Researcher: Which surface does this 76-residue minibinder cover? Its target is a bacterial cupin type-1 domain-containing protein.

Target sequence: MNQPLKISLNSQNSFKLKDLTMKLSESEAFFDGNTEVHFHFSDLYMVISGKATVIIGNKFTGGVEIEDGEIRNCKIENPVKYEIKKGDLLLIPAGFAHKVKTGRFKFMQFVIKIPYGEVI

Starting binder: SLSPQGKRPLKIAVEMSAAKTGNDELDKLKIDTMLAVMGIDLPDDIEIVSWKIFEENGKNFLEVSLSNGEILKLEY

Here is the predicted structure of the unmutated complex.
Amino acid sequence: MNQPLKISLNSQNSFKLKDLTMKLSESEAFFDGNTEVHFHFSDLYMVISGKATVIIGNKFTGGVEIEDGEIRNCKIENPVKYEIKKGDLLLIPAGFAHKVKTGRFKFMQFVIKIPYGEVI
Amino acid sequence: SLSPQGKRPLKIAVEMSAAKTGNDELDKLKIDTMLAVMGIDLPDDIEIVSWKIFEENGKNFLEVSLSNGEILKLEY
Repeated sequence: MNQPLKISLNSQNSFKLKDLTMKLSESEAFFDGNTEVHFHFSDLYMVISGKATVIIGNKFTGGVEIEDGEIRNCKIENPVKYEIKKGDLLLIPAGFAHKVKTGRFKFMQFVIKIPYGEVI
Repeated sequence: SLSPQGKRPLKIAVEMSAAKTGNDELDKLKIDTMLAVMGIDLPDDIEIVSWKIFEENGKNFLEVSLSNGEILKLEY
């Protein structure tokens, strides 16, 4: 990257750089998020502060496609829990159903959406 | 050349984290977090002053200047 780049992020916006989208995600304590599936990109989580449990599965049932390649409110089949905290990176491949739960701490993470090509 | 699909998640995280947002507190939190990812926990009384990324001899580096005058040079 060979030119200056200024962005301003909050929980209500995102920033796109070439094919990468990034956003700041903030969750209150005791948050239980909706289940999501992304077919056109992978999520890369970088935890800024707090802790969360991310529930992930490579299979799901139900849900509503809210736009091309984006499913919400599906049921995760055979879920696996990943505990994450500051200093962790978590890569959620395209097509994996996932949701975020927080405990007694507020949780903040930087989310990078990485486009997934047909070959990968 | 590498395809977009061949990029490492760590490399992507470092480069996106080093991009300045205009919010100094958030930017410093992102770099502090990337240091933790790379195995470095800063003492509470040490602040991040500045940082940059660059390529040298075909390798990628994150360089972080600290309030105690120390400079961290980390390959990624």

Modeller: Two binder helices lie across a largely hydrophobic stretch of target strands, including M46, I48, L89, F110 and I112, with target K86 on an adjoining loop. All structures and outcomes here are computed predictions, not measurements. Each mutant is built on and compared with the incumbent, the best design so far.

Researcher: Binder M34, in the second helix, rests against target M46. Would M34→F help or hurt the interaction?

Modeller: It is predicted to hurt badly. No reliable bound arrangement emerges, so perhaps the rigid ring fits poorly in this starting context.

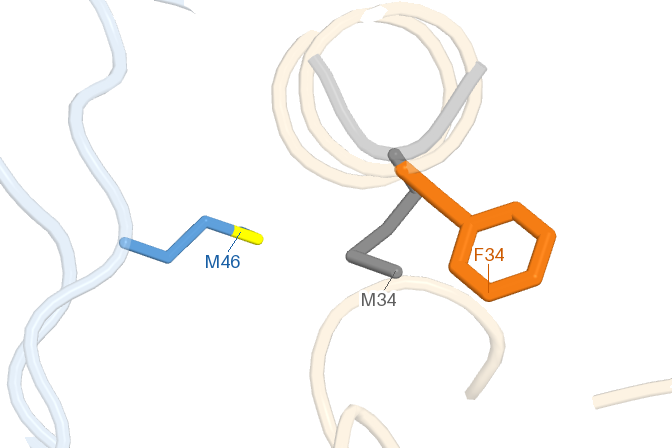
M34→F overlaid on the earlier pose near target M46, with the old side chain gray, the new one orange and target residues blue. Dashes in these pictures mark polar contacts in a single prediction; the text counts only contacts that most of the models share.

Researcher: S17, in the binder's first helix, only grazes target M46. Is S17→D a gain, a loss or neutral?

Modeller: A large predicted loss, with no dependable pose. Placing a charge beside hydrophobic residues is probably costly.

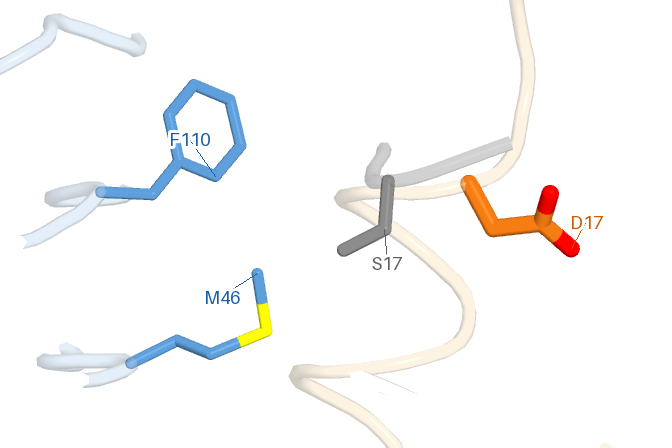
S17→D overlaid near target M46 and F110.

Researcher: Binder M34 touches target M46, A36 brushes target G87, and S65, on a binder strand, has no lasting contact. With M34→F, A36→S and S65→T together, would binding get stronger?

Modeller: Yes, much stronger in the prediction, and this becomes the incumbent. The binder shifts, with F34 against target M46 and S36 against target K86. Binder M16 and K30 gain target F15, and binder L29 gains target F110. The shift may accommodate the ring that failed alone, but no single mutation can take the credit.

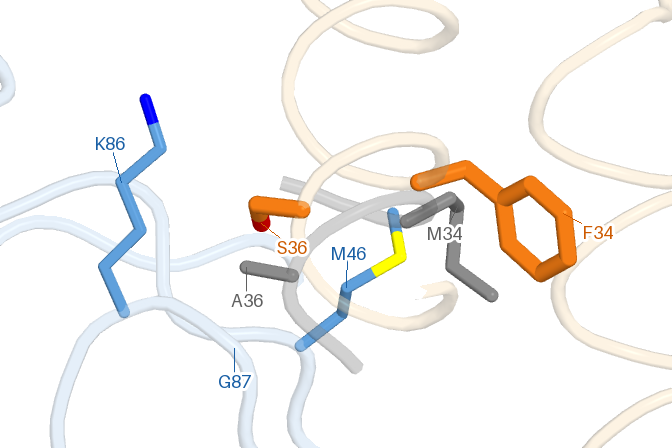
A36→S and M34→F with target M46, K86 and G87.

Researcher: Binder A13 meets target L89. In the binder's loops, T21 meets target F15 and D44 has no steady partner. Would skipping A13→M, T21→L and D44→S mean missing a better binder?

Modeller: No, predicted binding declines sharply, and the mutant cannot be placed with confidence. Methionine may crowd the space alanine occupies, though the other mutations could contribute.

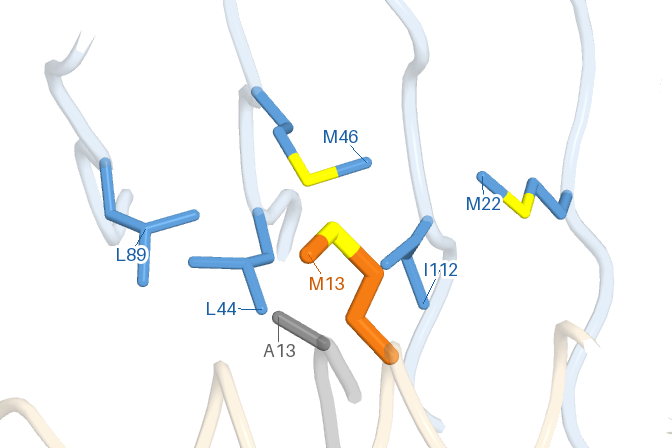
A13→M overlaid near target L44, M46 and L89.

Researcher: Binder I12 touches target L44 and I114, L26 touches target N13 and F110, and loop residue P4 makes no regular contact. Do P4→E, I12→V and L26→R make the binder less effective?

Modeller: Yes, far less effective as modelled, with no trustworthy pose. Shortening one hydrophobic contact and putting a charge on another might loosen both helices.

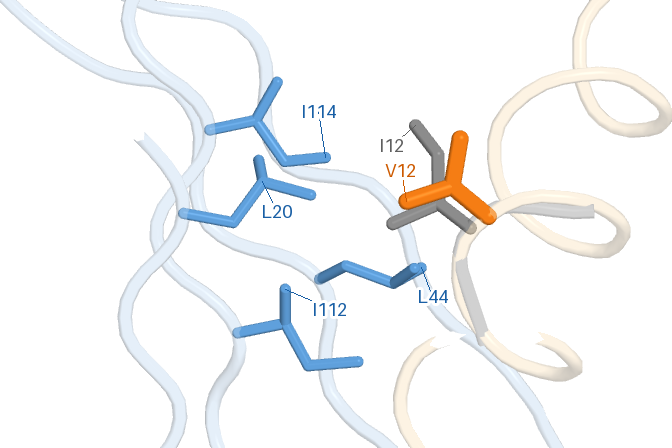
I12→V overlaid near target L20, L44, I112 and I114.

Researcher: Binder L10 skims target L89, L26 meets target N13 and F110, and L29 nestles among target L5, I7, I48 and F110. Should L10→F, L26→A and L29→F count as a gain of binding?

Modeller: No, a heavy loss is predicted, and the placement is uncertain. The rings may be too bulky, while alanine may leave a gap beside target F110.

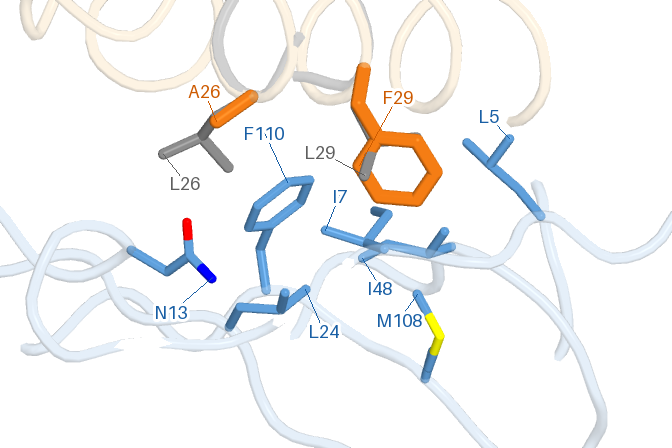
L29→F and L26→A overlaid near target L5, I7, N13, I48 and F110.

Researcher: V37, in the binder's second helix, sits against target M46, G87 and L89. Would V37→Y help or hurt?

Modeller: It is expected to hurt greatly. Tyrosine keeps target G87 and L89, and binder I12 gains target L20, but binder positions 34 and 37 both lose target M46. The larger side chain seems to pry this part of the helix away.

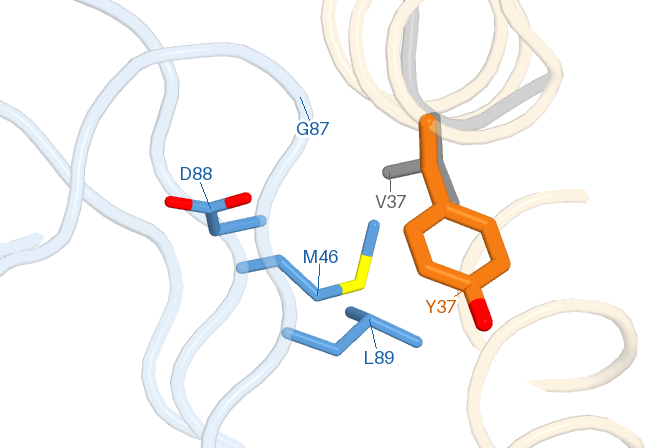
V37→Y with target M46, G87, D88 and L89.

Researcher: Binder I12 contacts target L44 and I114, L29 contacts target L5, I7, I48 and F110, and S36 contacts target K86. How would you label I12→M, L29→E and S36→V?

Modeller: A large computed loss, without a convincing pose. Glutamate in a hydrophobic cluster is my main suspect, since burial strips water from its charge, but it is not tested alone.

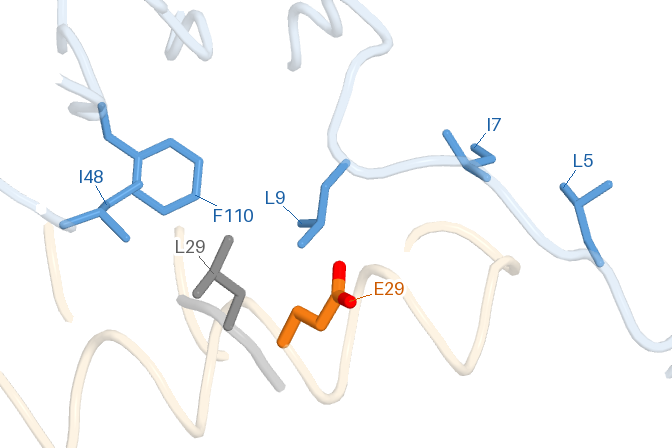
L29→E with target L5, I7, L9, I48 and F110.

Researcher: Binder M16 reaches target F15, L17, L20, T21, M22 and I112. Binder L29 occupies that cluster around target I48, and F34 touches target M46. Would M16→L, L29→I and F34→M strengthen binding?

Modeller: No, it is predicted to weaken. L16 keeps its partners except target T21, I29 retains only target F110, and M34 hardly reaches target M46. Thinner packing is the likely cause, suggesting that shape matters even among hydrophobic residues.

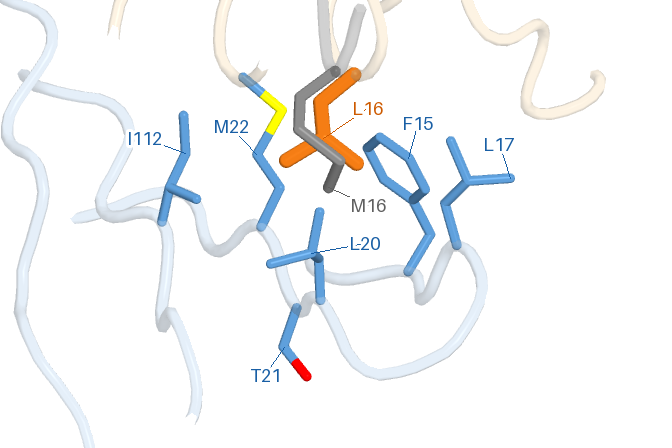
M16→L with target F15, L17, L20, T21, M22 and I112.

Researcher: V14, in the binder's first helix, has no persistent target contact. If I dropped V14→A from the panel, would I miss a better binder?

Modeller: Yes, keep it: predicted binding improves, and it becomes the incumbent. A14 has no steady contact either, and binder V37 loses target G87, so the contacts do not explain the gain. Alanine favors helices more than valine does, which might help.

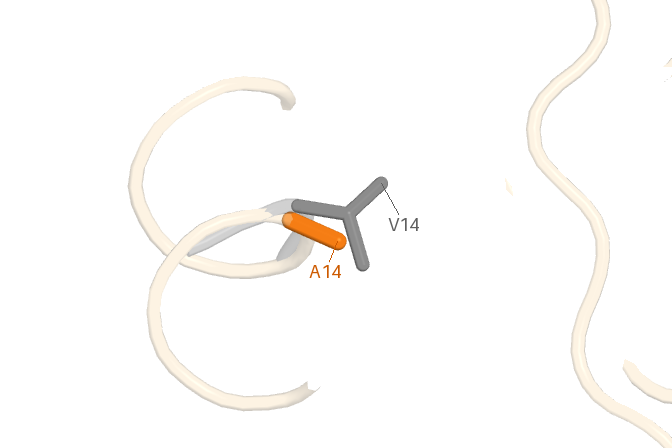
V14→A, with no target residue close enough to draw.

Researcher: Binder M16 still lies among target F15, L17, L20, T21, M22 and I112. Does M16→F make the binder less effective?

Modeller: Yes, far less by prediction, leaving no credible pose. Flexible methionine can probably follow contours that a flat ring cannot.

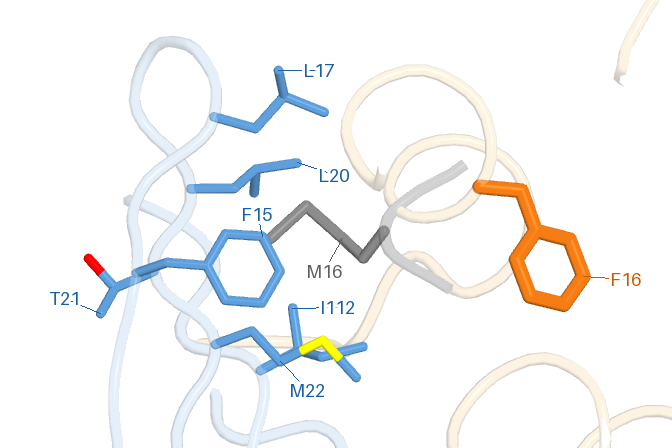
M16→F overlaid near target F15, L17, L20, T21, M22 and I112.

Researcher: Binder A19 grazes target F15 and L17, E25 grazes target L9, and D32 forms a salt bridge with target K86. Is the mutant with A19→K, E25→I and D32→E a gain?

Modeller: No, it loses a great deal of predicted binding. The pose moves and binder V37 regains target G87, but none of the new residues holds a contact. Losing the salt bridge may matter; glutamate keeps the charge but has a different reach.

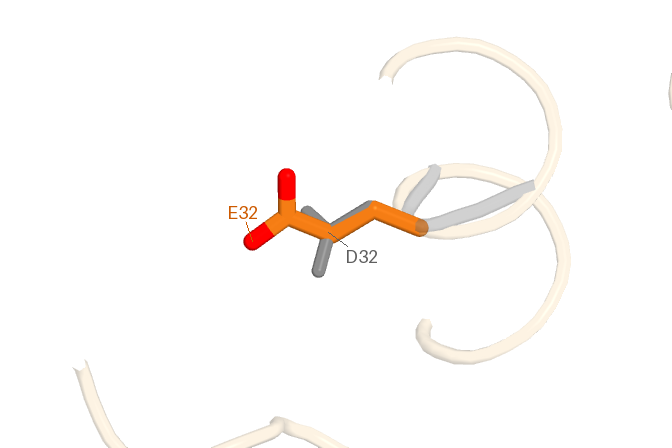
D32→E, with the old binder overlaid on the new pose and no target residue close enough to draw.

Researcher: Binder loop residue K20 has no stable contact, E25 brushes target L9, and L26 leans on target L9 and F110. Would K20→Y, E25→L and L26→A help or hurt?

Modeller: They hurt severely in the prediction, and the pose is unresolved. Trimming L26 may remove useful packing, although that position never changes alone.

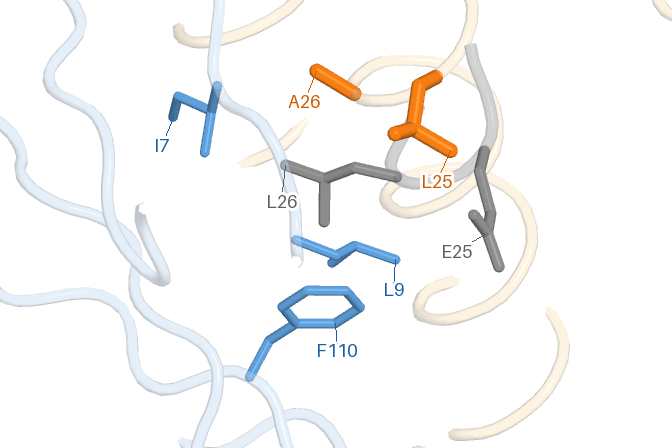
L26→A and E25→L overlaid near target I7, L9 and F110.

Researcher: In the binder's loops, K7 skims target E118, V119 and I120, and G22 skims target L5. P9, in the first helix, rests on target L44. Are K7→V, P9→F and G22→H a gain, a loss or neutral?

Modeller: A large modelled loss, with no secure placement. Proline and glycine have unusual backbone preferences, so replacing them could disturb the binder's shape.

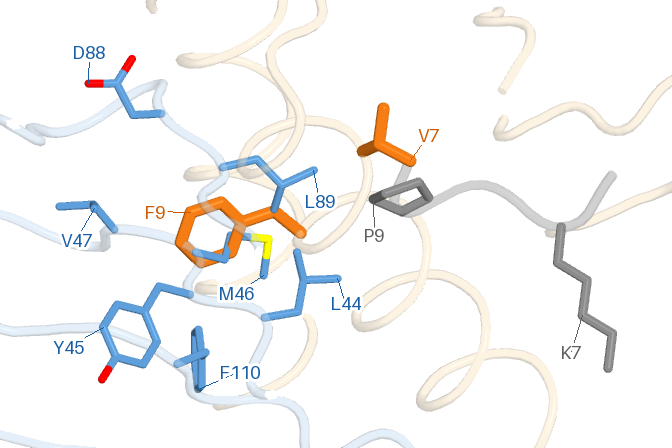
K7→V and P9→F overlaid near target L44, M46 and L89.

Researcher: Binder A13 touches target L89, M16 fills the patch around target L20 and M22, and binder T21 touches target F15. Would A13→F, M16→I and T21→W make binding stronger?

Modeller: No, it is expected to be much weaker, and no clear pose emerges. Two big rings and a branched replacement for methionine may prevent a close fit.

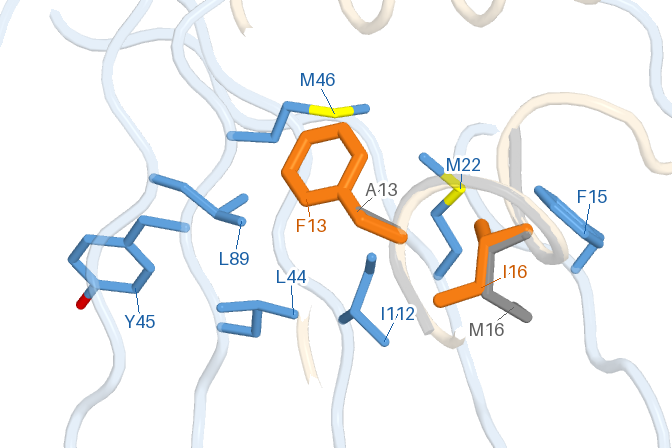
M16→I and A13→F overlaid near target F15, M22, L89 and I112.

Researcher: A13→K alone changes the binder alanine facing target L89. Would leaving it out mean missing a better binder?

Modeller: No, drop it; computed binding falls steeply, with no reliable pose. Charge may contribute, but mutants carrying methionine or phenylalanine here also fare badly, which suggests limited room.

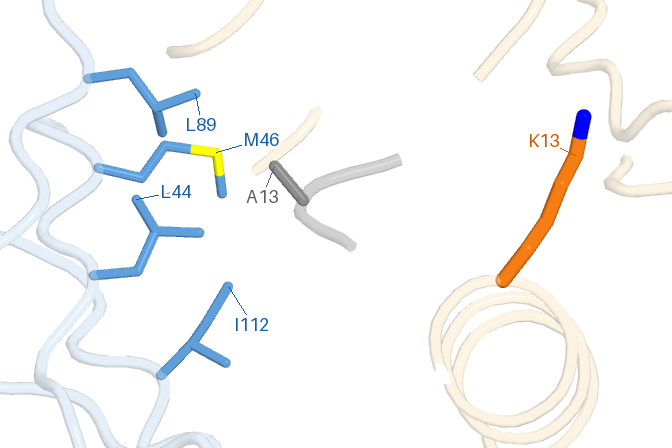
A13→K overlaid near target L44, M46, L89 and I112.

Researcher: Binder V37 now contacts target M46 and L89. Does V37→A make the binder less effective?

Modeller: Yes, less effective as predicted. A37 keeps target L89 but loses target M46, and binder A13 loses target L89. A new hydrogen bond from binder S36 to the backbone of target G87 apparently fails to compensate. Alanine seems too small here, as tyrosine seems too large.

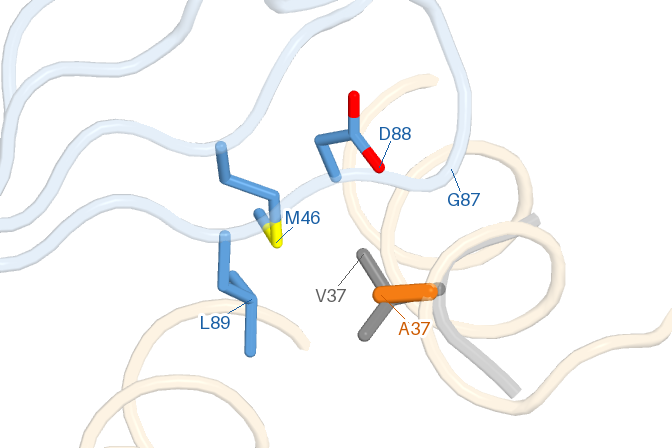
V37→A with target M46, G87, D88 and L89.

Researcher: Which design comes out best overall?

Modeller: The one carrying V14→A, M34→F, A36→S and S65→T, which is predicted to bind far better than the start.

Final binder: SLSPQGKRPLKIAAEMSAAKTGNDELDKLKIDTFLSVMGIDLPDDIEIVSWKIFEENGKNFLEVTLSNGEILKLEY

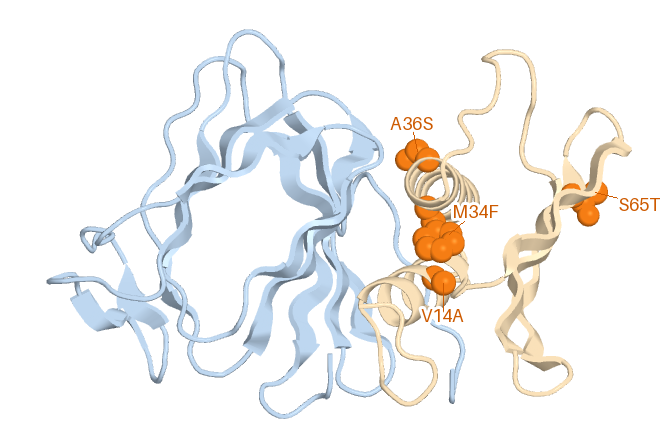
The final complex, with the target pale blue, the binder pale orange and side chains that differ from the start as orange spheres.

Researcher: What does this target want from a binder?

Modeller: The predictions favor closely fitted hydrophobic side chains on both helices. On the first, P9 and I12 cover target L44, small A13 meets target L89, and flexible M16 spans the patch around target F15, M22 and I112. Alanine is preferred to valine at binder position 14, despite making no steady contact.

On the second, L26, L29, K30 and T33 surround target F110, while T33, F34 and medium-sized V37 cover target M46. At the polar edge, binder D32 pairs with target K86, with S36 alongside. F34 is favored only in company with S36 and T65.

The predictions argue against bulk at binder position 13, a ring at 16, aspartate at 17, and much larger or smaller residues at 37. Less certainly, because those mutations come in groups, they also discourage replacing the leucines at 26 and 29 or disturbing the D32 salt bridge.